Side-chain edits in a binder for an OmpH family outer membrane protein

The target is an OmpH family outer membrane protein from Enterobacterales, and the chain shown may be only one domain of it. Proteins of this family are known as periplasmic chaperones that help deliver outer membrane proteins.

Target sequence: MKKLFFQIIISIFLLTSKNIFAEKIAIVNINEIFKSMPDREIIVKQLEDEFQSRATELENLERDLRIHIKKLHRDGSSMKKFERKNLESELIAKRNQFTEKANKFEEDTKRRQTEERDKILHRIQETIKSIANKEGYDILIDANAIAYAKNNLDITNYIQKKIK

The site lies on helices, in two stretches: one from Phe34 to His73, the other from Arg95 to Arg117. It mixes greasy side chains, such as Val44, Leu47, Phe51, Leu58, Phe98 and Phe105, with many charged ones, including Arg40, Glu48, Glu59, Glu62, Arg63 and Arg117. A binder here has both hydrophobic surface to cover and charges to answer.

The binder is a 79-residue miniprotein that meets the target through its first and third helices.

Starting binder sequence: DELERLLARARRLLRRMVRDGAGDDDEEEAREIKRAAARLAADAEDDDDDDDDDDVSAIIASQALPVASFYVSLLSFLS

Backbone model:
């Protein structure tokens, strides 16, 4: 009686312990999920609208600088020294203005693009975390970090359906 | 001059991709624009000639590259 009861308990433990010790791993193509996000088109339109006038201003300043430089080279030898000096001073001031605005534009655009990219990645990561907890995954590996995995480990399409 | 044509090309492509979605032809054109912008950036860094006209043109072109970089990054966001 006690030996049979003990054998039944050991058998139950062996069945459950195999499940307990198995790692549950899946593959996710984060880049593919990112490329499928509809938010990208909305964000690109927002960023273009945000910076379009500053980009146009920089293009106009660049064109104006180019025209003034060509005029100075074409007509500069026929100018009086004072007139040439005044035009050169104006050109230097416009170049300094252009440099300051171009540097600020680059800084602002890089920051804003990083902020918007990070928002999309955060939403993907939160969805991945939620699915991993719900489905019992111990490790989810980015497809770009591996050389091979069986197709049945890839849950990219499942995650894509869960992201709204 | 070459920069202006590249920016016009990039803007046209960007607006088409936002309106209609990115197709395979659009993704290839975005890669071509990205390569062209990289070549302009490399040329601006290598144009350290003693000629004053070339030096000023290179400085101006290098200072306008942030606009090209912005549009290239938006194209990459969609591709």
């Amino acid at each position: 009686m006690k030996k049979l009861f003990f054998q039944i308990i050991i058998s139950i433990f062996l069945l459950t312990s195999k499940n307990i010790f198995a790692e549950k791993i899946a593959i996710v193509n984060i880049n593919e999920i990112f490329k499928s996000m509809p938010d990208r088109e909305i964000i690109v339109k927002q960023l273009e609208d945000e910076f379009q006038s500053r980009a146009t201003e920089l293009e106009n300043l660049e064109r104006d600088l180019r025209i003034h430089i060509k005029k100075l080279h074409r007509d500069g030898s026929s100018m009086k020294k004072f007139e040439r000096k005044n035009l050169e001073s104006e050109l230097i001031a416009k170049r300094n203005q252009f440099t300051e605005k171009a540097n600020k534009f680059e800084e602002d655009t890089k920051r804003r693009q990083t902020e918007e990219r990070d928002k999309i990645l955060h939403r993907i990561q939160e969805t991945i975390k939620s699915i991993a907890n719900k489905e019992g995954y111990d490790i989810l590996i980015d497809a770009n970090a591996i050389a091979y995995a069986k197709n049945n480990l890839d849950i990219t399409n499942y995650i894509q359906k869960k992201i709204k | 001059d070459e920069l202006e044509r590249l920016l016009a090309r990039a803007r046209r492509l960007l607006r088409r991709m936002v309106r209609d979605g990115a197709g395979d032809d659009d993704e290839e054109e975005a890669r071509e624009i990205k390569r062209a912008a990289a070549r302009l950036a490399a040329d601006a860094e290598d144009d350290d000639d003693d000629d004053d006209d070339d030096d000023v043109s290179a400085i101006i072109a290098s200072q306008a590259l942030p606009v090209a970089s912005f549009y290239v990054s938006l194209l990459s966001f969609l591709s």

Every structure and every effect below comes from a prediction model, not from an experiment, and real binding may differ. Each variant is compared with the incumbent, the best design so far.

1. The first variant carries two edits on the third helix, P66T and S73G. Together they are predicted to stabilize the complex, so both are carried forward. In the starting design, binder Pro66 rests against target Glu106 and Ser73 hydrogen-bonds to Gln113. Thr66 still rests against Glu106, while Gly73, with no side chain to offer, only grazes Gln113. Nearby, the backbone of Phe70 now hydrogen-bonds to Gln113. The contacts do not show which edit helps.

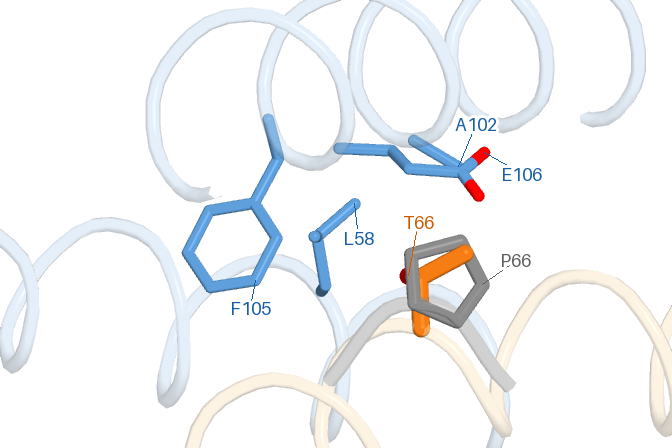
Close-up of P66T, with the old side chain in gray, the new one in orange and target residues Leu58, Ala102, Phe105 and Glu106 in blue. Each close-up shows one of several predicted models, with close polar atoms joined by dashes; the text follows the consensus of the predictions, so the two can differ.

2. The next variant makes a single edit, G73S, with Thr66 left in place. Predicted affinity is about the same, and the incumbent keeps Gly73. Ser73 regains its hydrogen bond to target Gln113, but the backbone hydrogen bond from Phe70 to that same residue disappears, as does the packing of Phe77 on Gln113. One polar contact may simply be traded for another. Since position 73 matters little here, P66T is the likelier source of the earlier gain, though it is never tested alone.

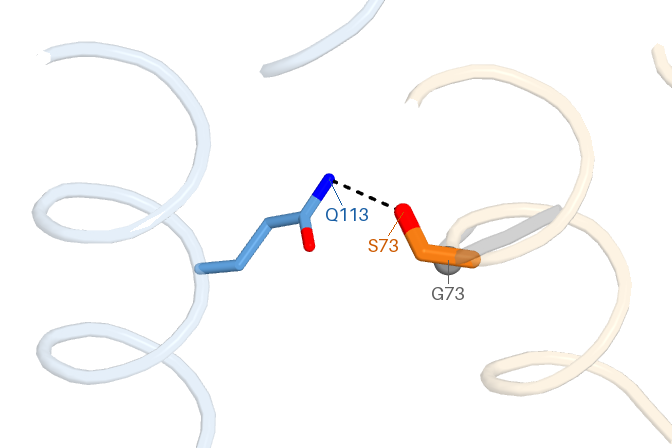
Close-up of G73S beside target residue Gln113.

3. This variant combines Y71R and F77W, both on the third helix. It is predicted to destabilize the complex strongly, and the incumbent stays. There, Tyr71 lightly touches Glu48, Gln52 and Ala55, while Phe77 packs against Phe34, Ile43, Val44, Gln113, Glu116 and Arg117. With both edits the model finds no reliable placement for either new side chain, so there are no new contacts to read. Trp is larger than Phe and may not fit, but the two edits are not separated.

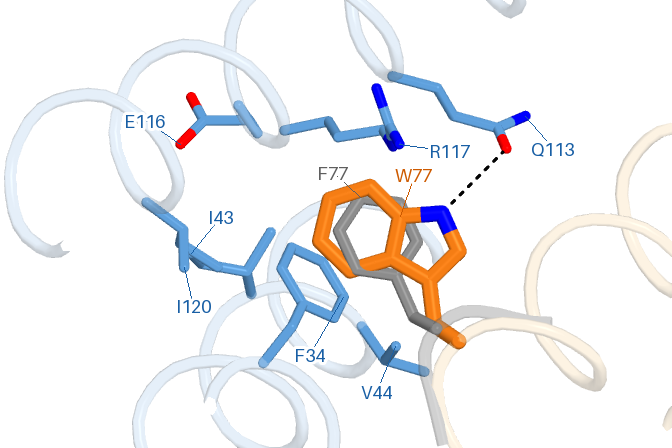
Close-up of F77W near target residues Phe34, Ile43, Val44, Gln113, Glu116, Arg117 and Ile120.

4. Here M17I on the first helix is paired with L74A on the third. Predicted affinity is far lower, and neither edit is kept. Met17 makes only a slight contact with Glu41, which Ile17 loses. Leu74 packs on Val44, Leu47 and Glu48; Ala74 merely brushes Val44 and Gln113. The likelier cause is the smaller Ala side chain, which leaves hydrophobic surface uncovered, although the pair was tested only together.

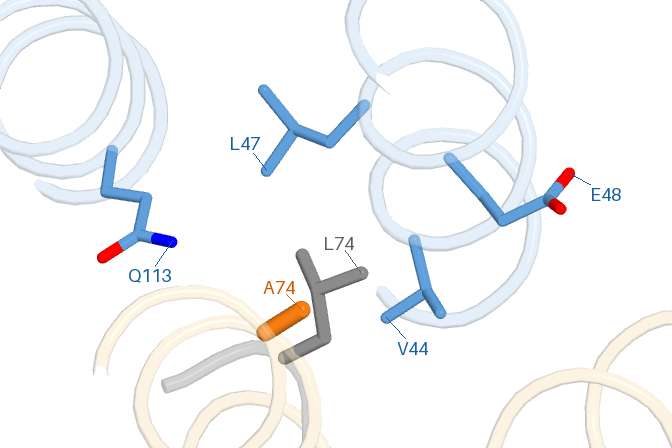
Close-up of L74A near target residues Val44, Leu47, Glu48 and Gln113.

5. L14F, on the first helix, joins D53P, at the start of the third. The pair is expected to reduce affinity, so the incumbent is unchanged. Leu14 packs on Val44, and the larger Phe14 reaches Glu48 as well. Position 53 lightly touches His73 either way. Elsewhere, Val18 loses its packing on Val44 and Leu78 its packing on Arg40, while Phe70 and Tyr71 gain contacts with Glu48. These mixed changes do not explain the result.

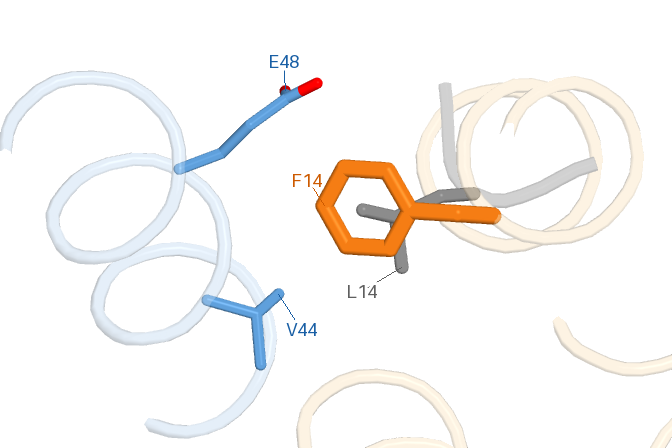
Close-up of L14F near target residues Val44 and Glu48.

6. A single edit, F77E, comes next, near the end of the third helix. It leaves predicted affinity about the same, and Phe77 remains in the incumbent. Glu77 still packs on Phe34 and Val44 and keeps the backbone hydrogen bond to Arg40, but it gives up Ile43, Gln113 and Glu116. In return it forms a salt bridge with Arg117. That attraction between opposite charges may offset the lost hydrophobic packing.

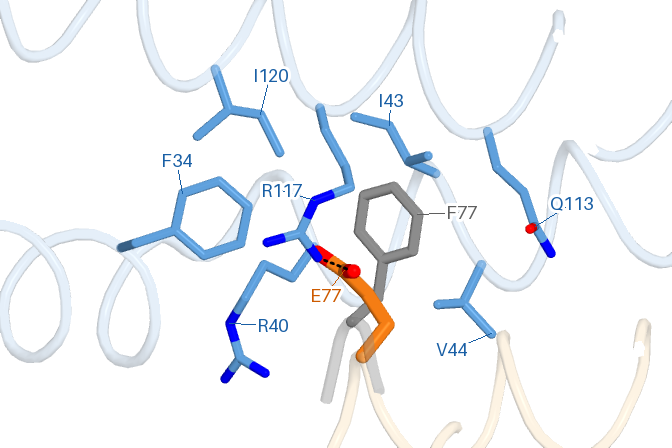
Close-up of F77E near target residues Phe34, Arg40, Ile43, Val44, Gln113, Arg117 and Ile120.

7. Two third-helix edits, F70I and L74I, are made together. The model expects a large loss of affinity, and both are dropped. In the incumbent, Phe70 packs on Phe51, Phe105 and Thr109, and its backbone hydrogen-bonds to Gln113; Leu74 covers Val44, Leu47 and Glu48. Neither Ile is placed with confidence. Ile is hydrophobic but has no aromatic ring, which may matter at position 70 beside two target Phe residues. The share of L74I remains unknown.

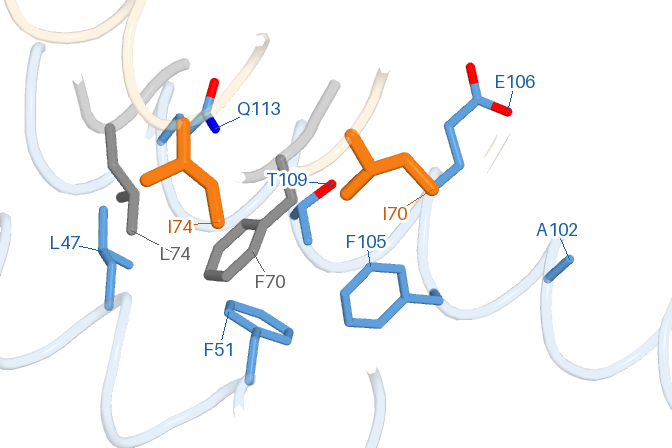
Close-up of F70I and L74I near target residues Leu47, Phe51, Ala102, Phe105, Glu106, Thr109 and Gln113.

8. I60V and Q63M sit close together on the third helix. With both in place, predicted affinity is lower, and the incumbent stands. Ile60 packs on Glu62, Leu65 and Phe98; the smaller Val60 keeps the first two but loses Phe98. Gln63 packs on Phe98 and Thr99 and hydrogen-bonds to Thr99, whereas Met63 packs on Phe98 and Ala102 without that hydrogen bond. Val60's shorter reach is one plausible reason, but the pair does not isolate it.

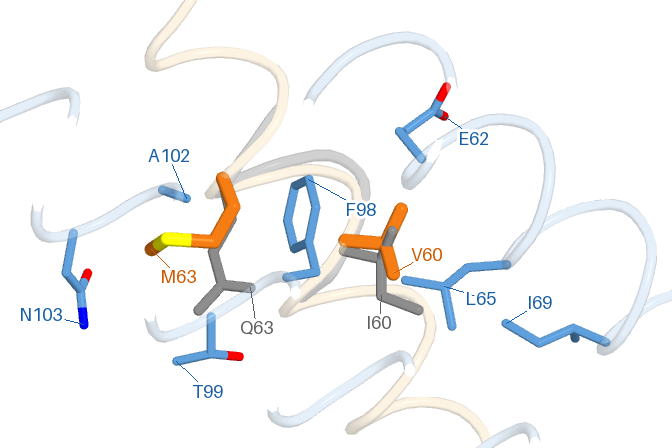
Close-up of I60V and Q63M near target residues Glu62, Leu65, Ile69, Phe98, Thr99, Ala102 and Asn103.

9. F70Y on the third helix is tested with S79R at the chain's last residue. The combination is predicted to destabilize the complex strongly, and the incumbent is retained. Yet Tyr70 keeps every contact of Phe70: Phe51, Phe105, Thr109 and the backbone hydrogen bond to Gln113. Arg79, like Ser79, only skims Lys35 and Arg40. Leu74 loses Glu48 and Leu78 loses Arg40, which seems too little to account for so large a drop. Tyr's added polarity beside Phe51 and Phe105 may be unwelcome, but this is uncertain.

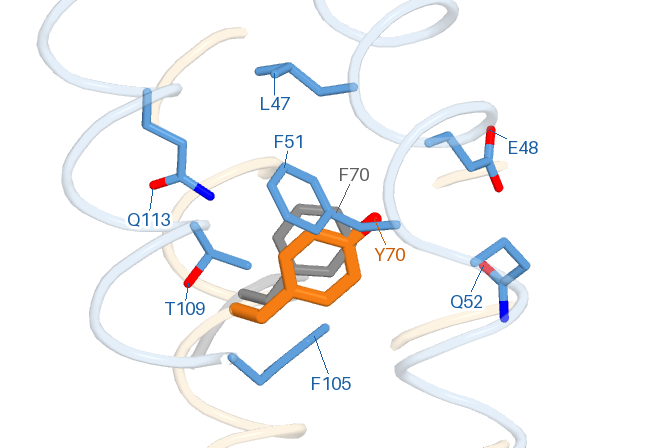
Close-up of F70Y near target residues Leu47, Glu48, Phe51, Gln52, Phe105, Thr109 and Gln113.

10. Q63P is a single edit on the third helix. Predicted affinity barely moves, so Gln63 stays. Pro63 still packs on Phe98 and Thr99 but loses the hydrogen bond to Thr99. Small packing gains appear nearby, from Val56 to Ile69, Ile59 to Arg95 and Thr66 to Ala102. The Thr99 hydrogen bond therefore seems dispensable, perhaps because the retained and added packing makes up for it.

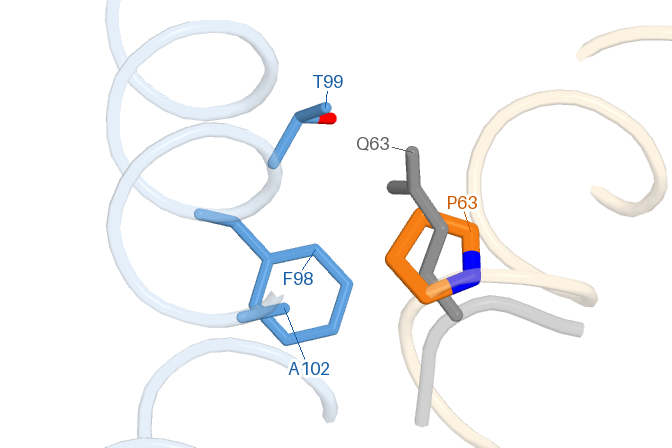
Close-up of Q63P near target residues Phe98, Thr99 and Ala102.

11. This variant brings F70P and L78D to the third helix. It is expected to reduce affinity severely, and neither edit is adopted. Phe70 makes the contacts already described, while Leu78 packs on Arg40, Glu41 and Val44 and forms a backbone hydrogen bond to Arg40. The model places neither replacement reliably. Pro70 removes an aromatic ring and Asp78 puts charge where a hydrophobic side chain sat; either could hurt, and the pair cannot say which does.

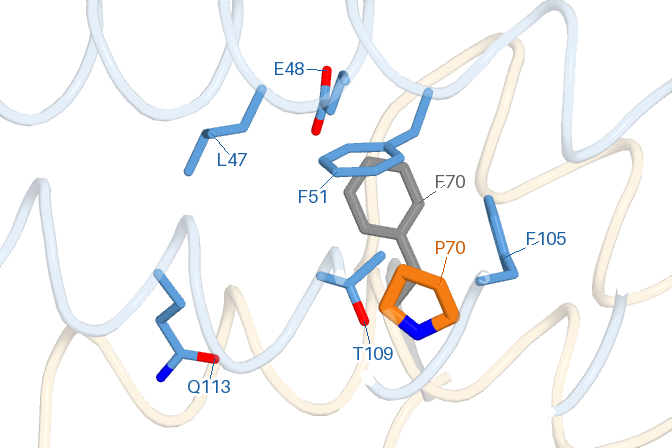
Close-up of F70P near target residues Leu47, Glu48, Phe51, Phe105, Thr109 and Gln113.

12. L7R on the first helix accompanies F70L on the third. Predicted affinity falls far below that of the incumbent, which carries on unaltered. Arg7 still packs on Glu59 and adds a salt bridge to it. Leu70 keeps Phe105 and the backbone hydrogen bond to Gln113 but loses Phe51 and Thr109. Ile60 also loses Leu65 and Phe98. The missing aromatic ring at position 70 is a reasonable suspect, though L7R is not cleared.

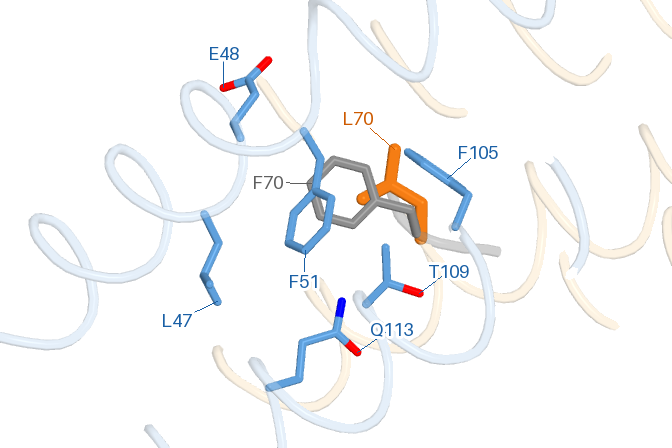
Close-up of F70L near target residues Leu47, Glu48, Phe51, Phe105, Thr109 and Gln113.

13. R15A is a lone edit on the first helix. It is predicted to leave the complex about as stable as before, and Arg15 remains. Arg15 forms a salt bridge with Glu48 and a hydrogen bond to Gln52. Ala15 has no lasting contact with the target, and Val18 also loses its packing on Val44. The polar contacts of Arg15 thus appear to add little in the model.

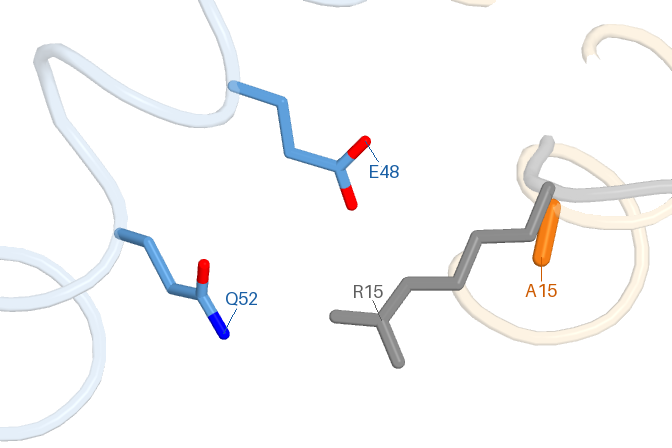
Close-up of R15A near target residues Glu48 and Gln52.

14. V67L and F70E are both on the third helix. Together they are predicted to weaken the complex greatly, and the incumbent holds. Val67 packs on Leu58, and Phe70 lies against Phe51, Phe105 and Thr109. Neither new side chain has a dependable position. A negative charge facing Phe51 and Phe105 is a likely problem, but V67L may contribute too.

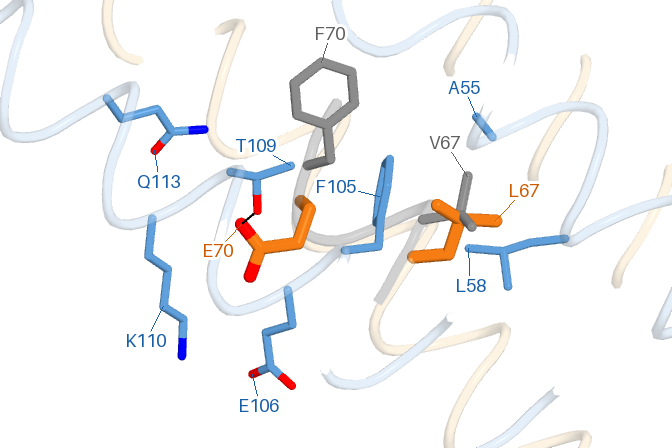
Close-up of V67L and F70E near target residues Ala55, Leu58, Phe105, Glu106, Thr109, Lys110 and Gln113.

15. F77M is made alone, near the end of the third helix. It is predicted to enhance affinity, and Met77 enters the incumbent. Met77 keeps the backbone hydrogen bond to Arg40 and the packing on Val44 and Arg117, but no longer packs on Phe34, Ile43, Gln113 or Glu116. Leu14 gains Glu48 while Val18 loses Val44. With fewer contacts at the edited position, the contacts do not explain the gain; they show only that a hydrophobic side chain without a ring is accepted.

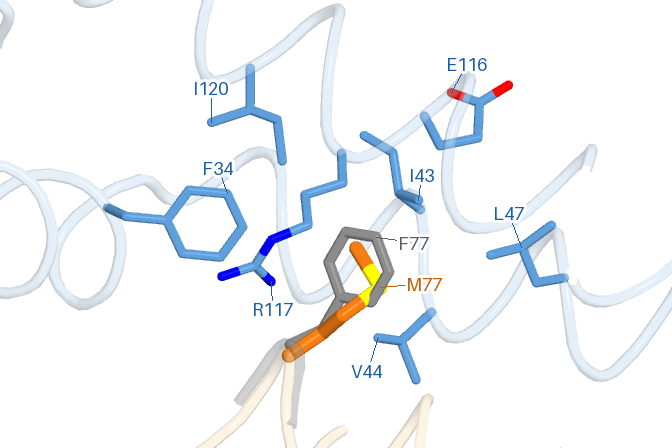
Close-up of F77M near target residues Phe34, Ile43, Val44, Leu47, Glu116, Arg117 and Ile120.

16. R11K on the first helix is combined with V56M on the third. Predicted affinity is essentially unchanged, so the incumbent keeps Arg11 and Val56. Lys11 preserves the salt bridge with Glu59, as expected from its equal charge. Met56, longer than Val, turns a light touch on Ile69 and Arg95 into packing on both, and adds Leu91. That extra contact brings no predicted benefit.

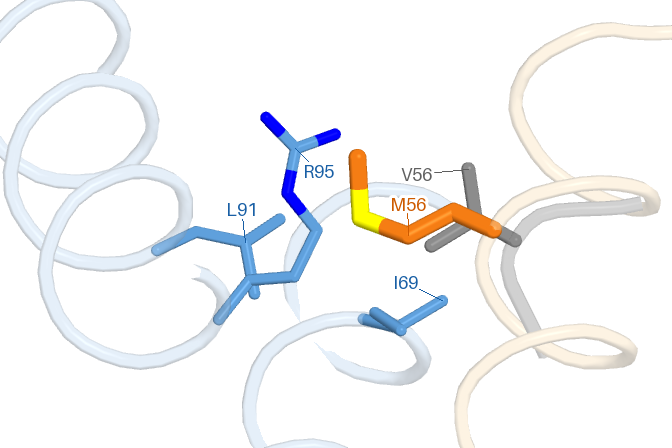
Close-up of V56M near target residues Ile69, Leu91 and Arg95.

The best design overall is the one from variant 15, which differs from the start by P66T, S73G and F77M. It is predicted to bind better than the starting design, and its interface is modelled with confidence.

Final binder sequence: DELERLLARARRLLRRMVRDGAGDDDEEEAREIKRAAARLAADAEDDDDDDDDDDVSAIIASQALTVASFYVGLLSMLS

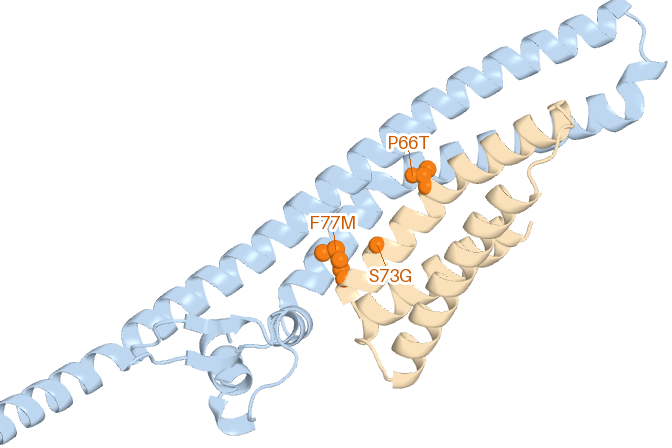
The whole final complex, with the target in pale blue, the binder in pale orange and the side chains that differ from the start as orange spheres.

What this target wants from a binder, as far as the predictions go, is a hydrophobic third helix. Position 70 stands out: Phe is favored against Phe51, Phe105 and Thr109, and variants with Ile, Leu, Tyr, Pro or Glu there all fare far worse, though each carries a second edit. Position 74 favors Leu over Val44, Leu47 and Glu48; Ala and Ile appear only in poor pairs. At position 77, Met is favored over Phe, Glu is about equal to Phe, and Trp is best avoided, with the caution that it was tested beside Y71R.

Less certain preferences are to keep Ile60 against Leu65 and Phe98, and Leu78 near Arg40 and Val44. Thr66 is a reasonable choice, and position 73 accepts Gly or Ser. On the first helix, a positive charge at position 11 can pair with Glu59, while Arg15 seems optional. Positions 56 and 63 also tolerate change. The predictions advise against putting charge or extra polarity at position 70, shrinking Leu74, or counting contacts as a guide to affinity: Met77 makes fewer and is predicted to do better, while Met56 makes more and changes little.